Q: The target is small ribosomal subunit protein bS6 from Bacillota: MNKYEVMFIAKPLEEAEVDPIVELVSNLLTKNGCTIEKVDRWGKRHLAYPVKKQADGYYVLINFEGEPDVIKEIDRVIKIHDTILKHLIVKIDE

The starting minibinder is: SVEAAKRAAYESPELGIRGMESVLSAADPRARREATEEFKIFIGRAKVSRSDRREMIAGLLELAQ

Predicted structure:
């Protein structure tokens, strides 16, 4: 089990519309045997560069633990979801 | 260079990300991917506050592509 943080930027939707996106990512993690430590919603932020013609994005961070073998699949599935503009999974070595 | 960006990141997340912006603006697509991966590994290993790490992740995420 390794520690990870995933940050993703969703389309700048209202909170109620972001909830299912957060749930989708959370369920993807738990489906792959990960344990969620914390979900932290930064909310809407201005993007340094527009992404898919969006000037803002909704930022979410999730700290989780999981096996390294599942990270590639998690990365792939998040990438396919069209309401998620960008994401980055970082292994935490503390 | 990526090494200079790593050193700057210990002073502040903003300086680290500004360093990375400079590196990525001068790189071809393959070099951009390599530099991004190298800095991502650094972010996970760096002995910085959780808040600083998150700001670096956000900054790198915004710069990628």
């Amino acid at each position: 089990m390794n520690k990870y943080e995933v940050m993703f930027i969703a389309k700048p939707l209202e909170e109620a519309e972001v909830d299912p996106i957060v749930e989708l990512v959370s369920n993807l993690l738990t489906k792959n045997g990960c344990t969620i430590e914390k979900v932290d919603r930064w909310g809407k932020r201005h993007l340094a560069y527009p992404v898919k013609k969006q000037a803002d994005g909704y930022y979410v961070l999730i700290n989780f633990e999981g096996e390294p073998d599942v990270i590639k699949e998690i990365d792939r599935v998040i990438k396919i979801h069209d309401t998620i503009l960008k994401h980055l999974i970082v292994k935490i070595d503390e | 260079s990526v090494e200079a960006a790593k050193r700057a990141a210990y002073e502040s997340p903003e300086l680290g990300i500004r360093g990375m912006e400079s590196v990525l603006s001068a790189a071809d697509p393959r070099a951009r991917r390599e530099a991004t991966e190298e800095f991502k590994i650094f972010i996970g290993r760096a002995k910085v506050s959780r808040s600083d790490r998150r700001e670096m992740i956000a900054g790198l995420l915004e710069l990628a592509q």

Where do they meet?

A: The binder's third and fourth helices lie across the target's strands, covering a hydrophobic patch of Met7, Ile9, Leu88 and Val90. Around it sit the target's Trp42, Tyr59, Lys86 and Asp93. All structures here are computed models, and the outcomes are predictions from them, not measurements. Each trial is compared with the baseline, the best design so far.

Q: What is the expected binding outcome of K40Y with R50T?

A: Probably much diminished binding. Binder Lys40, in helix 3, rests against target Leu88 and Val90, while binder Arg50, in helix 4, has no steady partner. The variant cannot be placed reliably, and neither mutation can be blamed alone.

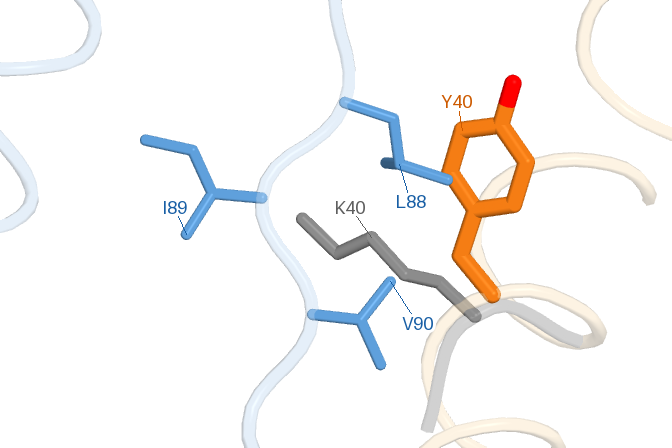
K40Y, with the old side chain gray, the new one orange, and target Leu88, Ile89 and Val90 blue. In every panel, a dashed line is a polar contact in that particular model; the text goes by what most predictions agree on, which may be fewer bonds.

Q: Quick sanity check on I43V with G44E: gain, loss, or wash?

A: A large predicted loss. In helix 3, the shorter Val43 loses touch with target Val90. Glu44 reaches target Val90 and Lys91 but gives up glycine's backbone hydrogen bond to target Asp93. Binder Arg45 also loses its salt bridge to that aspartate, suggesting that this end of the helix is dislodged.

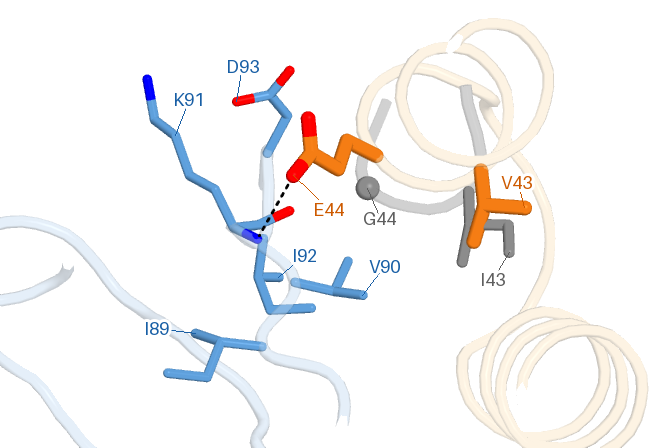
G44E and I43V beside target Val90, Lys91 and Asp93.

Q: Tell me whether G44V with E62Q leaves binding better or worse than the baseline.

A: Far worse, by prediction. Both mutations alter hydrogen-bonding positions: binder Gly44 pairs with target Asp93, and Glu62, in helix 4, with target Tyr59 and Lys86. No dependable complex emerges to show which change matters more.

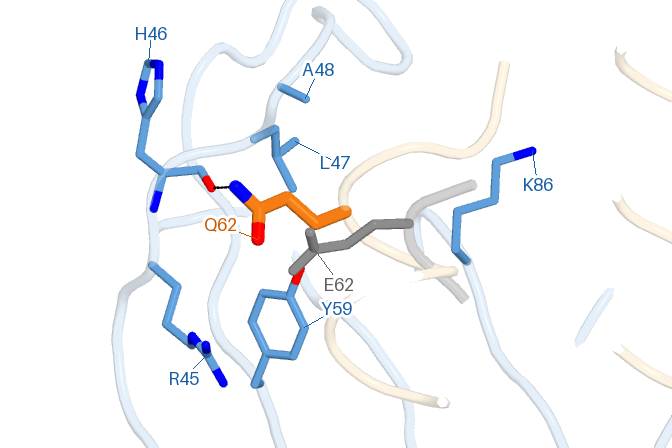
E62Q near target Arg45, Tyr59 and Lys86.

Q: Is K40G with I57W tolerated without loss of affinity?

A: No, predicted affinity falls sharply, and the binder's placement becomes uncertain. Glycine removes the side chain that lies on target Leu88 and Val90. Binder Ile57, in helix 4, fits against target Glu5, Met7 and Val90, where tryptophan may be too bulky.

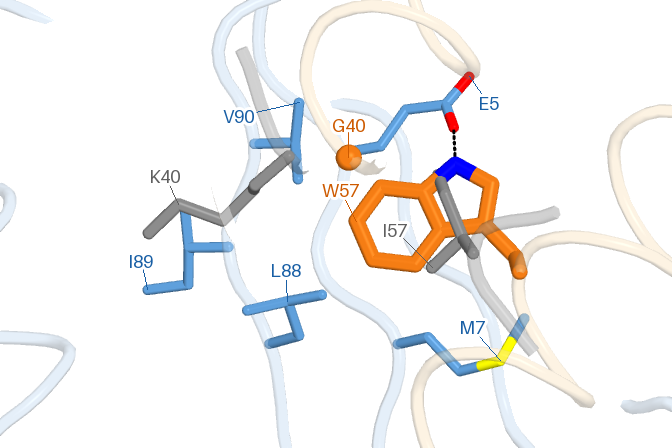
I57W and K40G with target Glu5, Met7, Leu88 and Val90.

Q: How would K40L with G44W change engagement with the target?

A: It is expected to weaken engagement greatly. With no convincing bound arrangement, the fate of the old contacts to target Leu88, Val90 and Asp93 is unknown. Tryptophan could plausibly obstruct the close backbone approach that binder Gly44 allows.

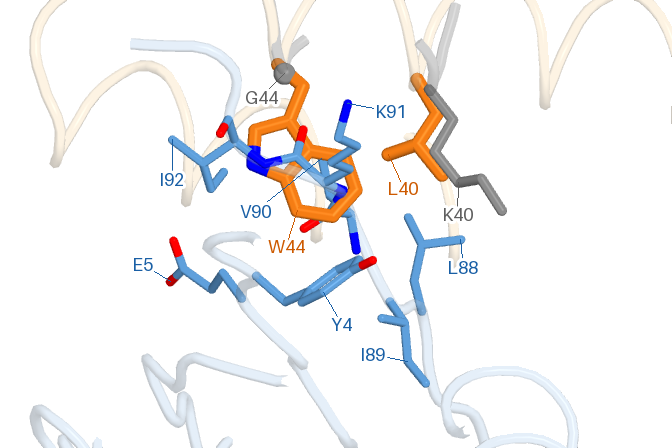
G44W and K40L laid onto the earlier design's pose, near target Leu88, Val90 and Lys91.

Q: What outcome is expected from A64M?

A: Probably improved binding. This loop residue near the binder's end keeps its backbone hydrogen bond to target Lys86 and now also reaches target Leu88. The longer, flexible side chain likely buries more hydrophobic surface, outweighing binder Lys40's lost contact with target Val90. A64M joins the baseline.

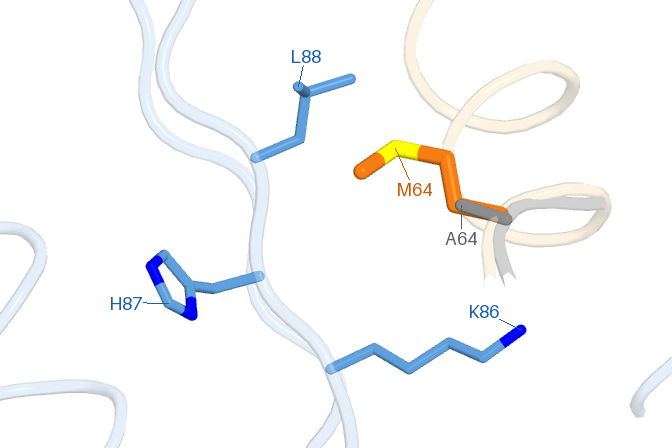
A64M beside target Lys86, His87 and Leu88.

Q: Is E34R a gain, a loss, or a wash?

A: A predicted wash, so it is not kept. Neither glutamate nor arginine at this helix 3 position makes a lasting target contact, which probably explains why reversing the charge matters so little.

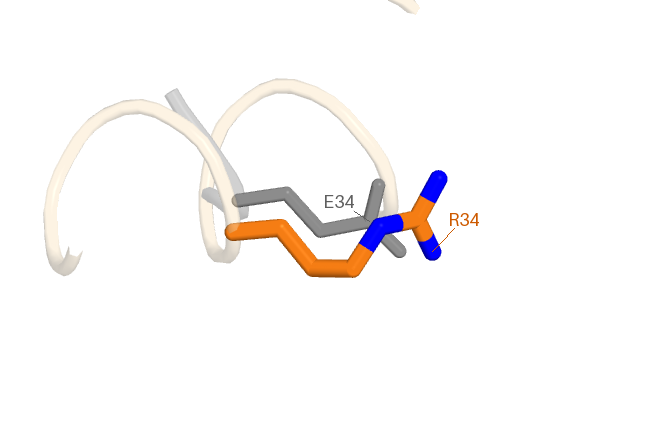
E34R, with no target residue close enough to draw.

Q: Does E55D leave binding better or worse?

A: Neither; modelled binding looks about equal. In the baseline, Glu55 of helix 4 only grazes target Trp42 and Arg45, and the shorter aspartate grazes just the tryptophan. Little seems to be at stake, and Glu55 stays.

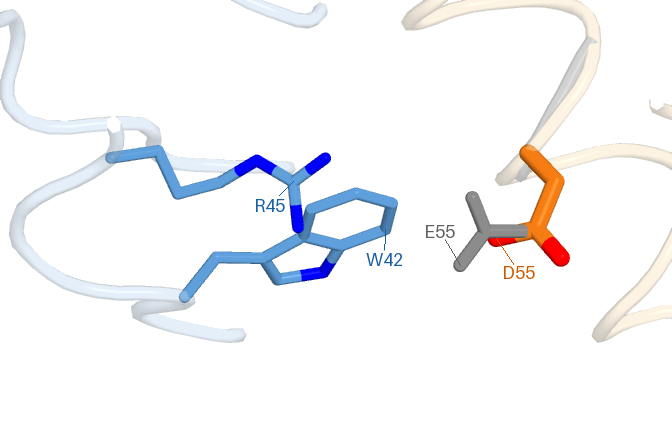
E55D near target Trp42 and Arg45.

Q: Can the binder take L60I with E62W without losing affinity?

A: No, the predicted loss is large. In helix 4, Leu60 sits against target Leu88, which isoleucine hardly reaches. Trp62 still hydrogen-bonds to target Tyr59 and touches target Leu47, Ala55 and Lys86, but the backbone bond to that lysine is gone. Either loss could be responsible, and the new packing apparently fails to compensate.

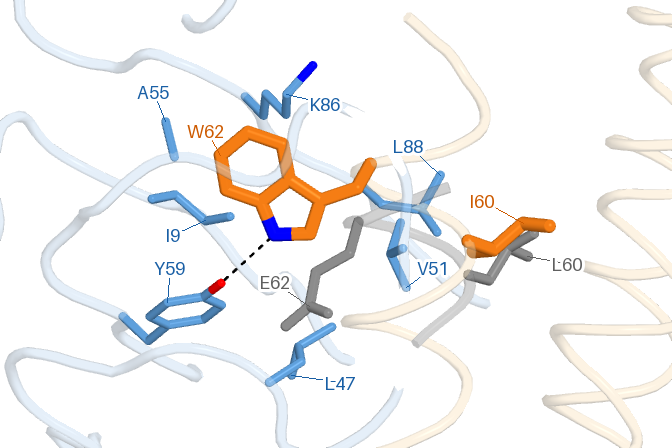
E62W and L60I among target Leu47, Ala55, Tyr59, Lys86 and Leu88.

Q: What would L61N do to engagement?

A: It weakens predicted engagement. Binder Leu61, in helix 4, nestles among target Met7, Ile9, Lys86, His87 and Leu88. Asparagine hydrogen-bonds to the backbones of target Met7 and His87 but covers less of the patch, and binder positions 61 and 62 both lose their backbone bonds to target Lys86. Polar contacts, even with others gained elsewhere, seem a poor exchange for that fit.

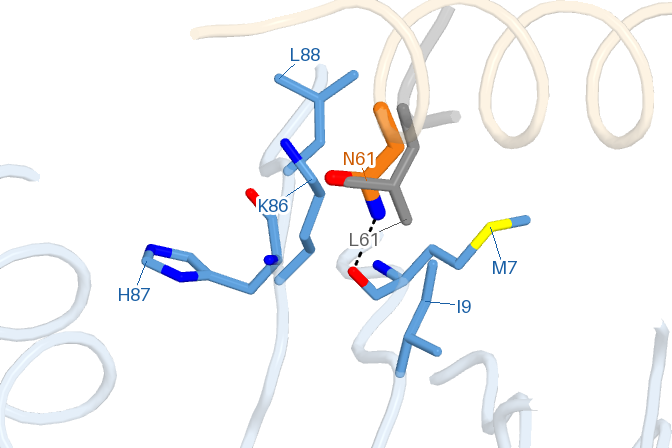
L61N against target Met7, Ile9, His87 and Leu88.

Q: What is the expected outcome of L61K?

A: Probably greatly diminished binding. Leucine's close fit gives way to a complex too uncertain to read. A likely reason is the cost of burying a charge against target Met7, Ile9 and Leu88, next to the target's positive Lys86.

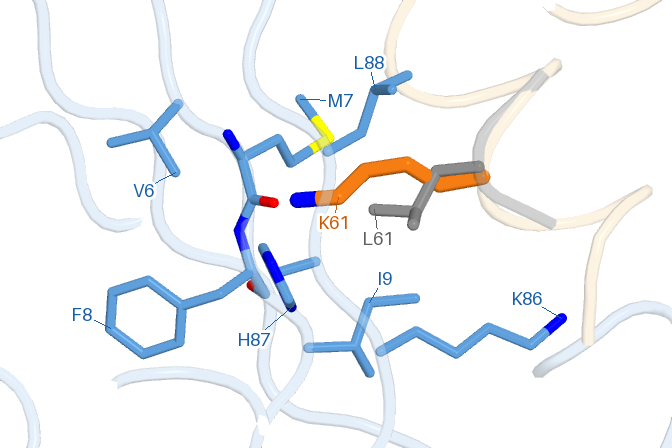
L61K laid onto the earlier design's pose, among target Met7, Ile9, Lys86 and Leu88.

Q: Quick check on E55Q with E62D: gain, loss, or wash?

A: A predicted gain, and both enter the baseline. Binder Asp62 preserves the bonds to target Tyr59 and Lys86 and adds a salt bridge to target Arg45, while binder Gln55 merely brushes target Trp42. The shorter acid may place its charge better, though the two mutations' effects are not separated.

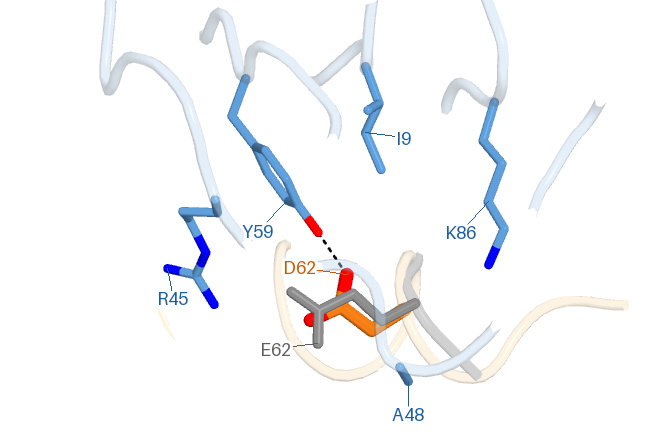
E62D with target Arg45, Tyr59 and Lys86.

Q: Is binding better or worse with L61Q and D62L?

A: Worse, in the models. Binder Gln61 retains much of leucine's packing but puts a polar amide on the hydrophobic patch. Binder Leu62 trades target Arg45 and Tyr59 for target Tyr49. Both positions lose their backbone bonds to target Lys86, so either could contribute.

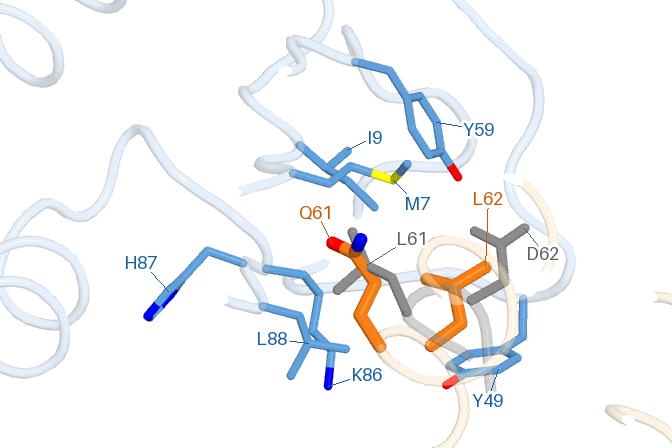
L61Q and D62L near target Met7, Tyr49, Tyr59 and Lys86.

Q: Is K40L alone tolerated without loss of affinity?

A: No, computed affinity drops. Leucine touches target Leu88 just as lysine does, and binder Ile43 even gains contact with target Val90, so the contacts do not explain it. Lysine's length or charge may matter.

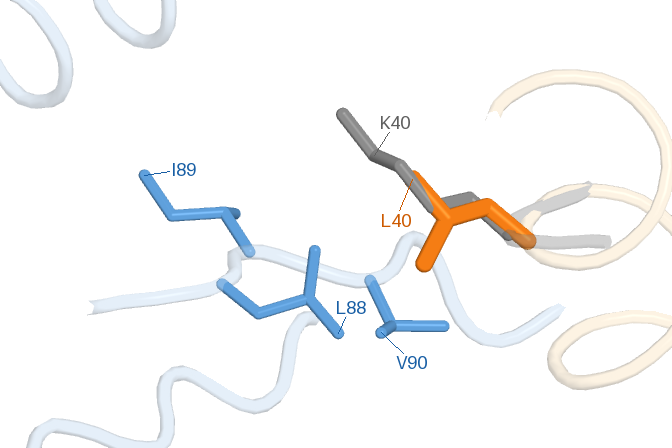
K40L beside target Leu88, Ile89 and Val90.

Q: How would K47N change engagement?

A: It leaves predicted engagement about the same and is not kept. This binder loop position has no consistent target partner as lysine or asparagine, so its charge appears dispensable.

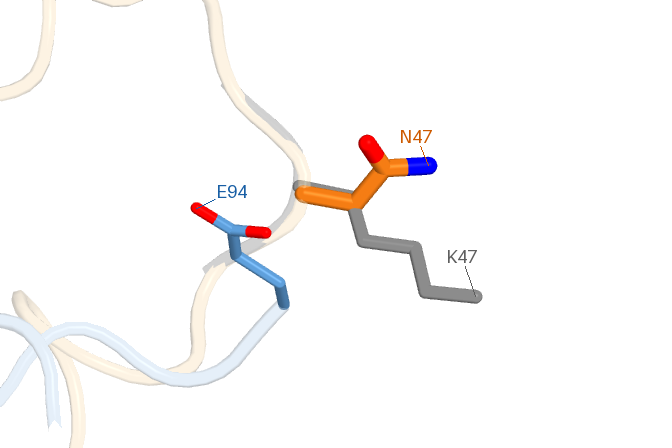
K47N near target Glu94.

Q: What should be expected of G44Q with R50N?

A: Probably much weaker binding. Like glutamate earlier, binder Gln44 meets target Val90 and Lys91, while the hold of binder positions 44 and 45 on target Asp93 disappears. Binder Asn50 loses arginine's faint contact with target Glu5 and Asn63, and binder Arg54 loses its salt bridge to target Asp40. The recurring pattern points to Gly44, although it is never mutated alone.

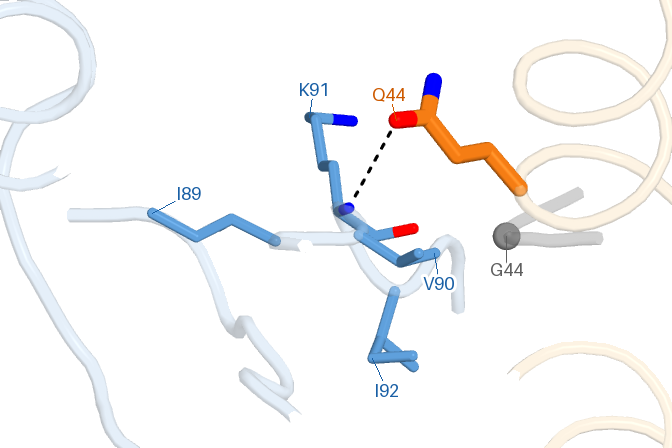
G44Q beside target Val90, Lys91 and Ile92.

Q: Q55I with A58S: gain, loss, or wash?

A: A wash, by prediction, so neither is kept. Binder Ile55 loses a glancing contact with target Trp42. In helix 4, Ser58 lies against target Met7 and Trp42 as alanine does, probably because it is nearly as small.

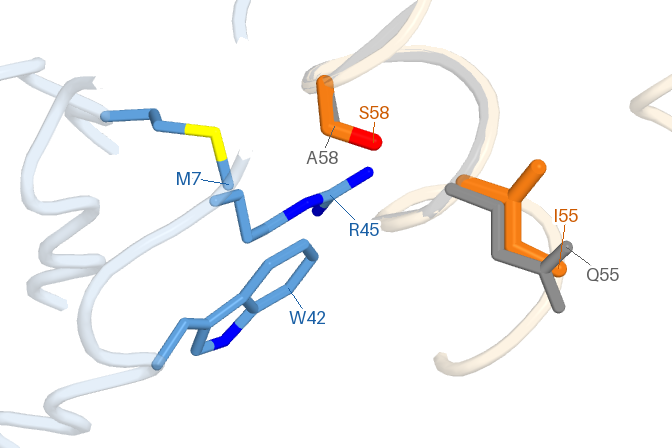
A58S and Q55I near target Met7, Trp42 and Arg45.

Q: Tell me whether K40R with R54A binds better or worse than the baseline.

A: Better, as modelled, and both are kept. Binder Arg40 stays on target Leu88 and adds a hydrogen bond to the backbone of target Ile89. In helix 4, Ala54 still touches target Trp42 but gives up arginine's contacts with target Asp40, Leu61 and Asn63. Meanwhile, binder Arg50 forms a salt bridge with target Glu37, and binder Arg53 settles on target Ile92. Arg40's reach may help, or Ala54 may make room for its neighbours; neither can take sole credit.

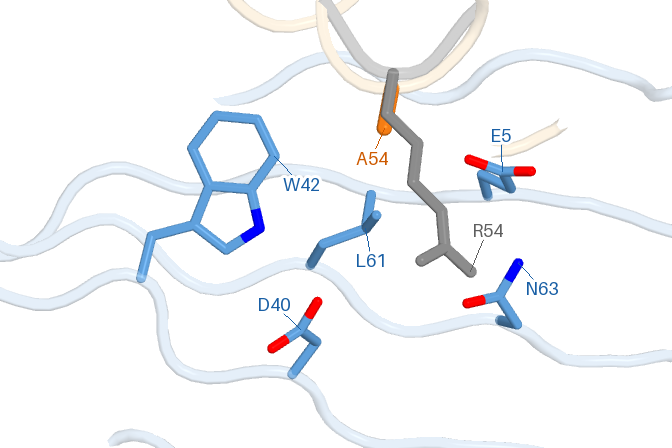
R54A among target Asp40, Trp42, Leu61 and Asn63.

Q: Which design comes out best overall?

A: The one carrying K40R, R54A, E55Q, E62D and A64M, predicted to bind far better than the start: SVEAAKRAAYESPELGIRGMESVLSAADPRARREATEEFRIFIGRAKVSRSDRAQMIAGLLDLMQ

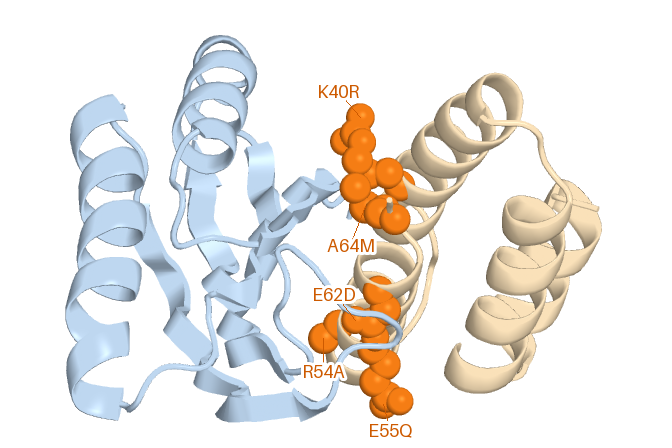
The final complex, with the target pale blue, the binder pale orange and side chains that differ from the start as orange spheres.

Q: What does this target want from a binder?

A: The predictions favor hydrophobic cover for target Met7, Ile9, Leu88 and Val90, supplied by binder Ile57, Leu60 and Leu61 and extended by Met64. A small residue, alanine or serine, fits at binder position 58.

Around that core they favor specific polar contacts. An acid at binder position 62 bonds to target Tyr59 while its backbone holds target Lys86. Aspartate appears in the best design, although its salt bridge to target Arg45 does not persist there. Binder position 40 suits a long, positive side chain, with arginine doing well alongside Ala54. Binder Gly44 and Arg45 together hold target Asp93.

Binder positions 34, 47 and 55 look permissive. The predictions argue against polar or charged residues at binder position 61 and leucine at 40. Less directly, since the evidence comes from paired mutations, they also discourage any side chain at 44 and removal of the acid at 62.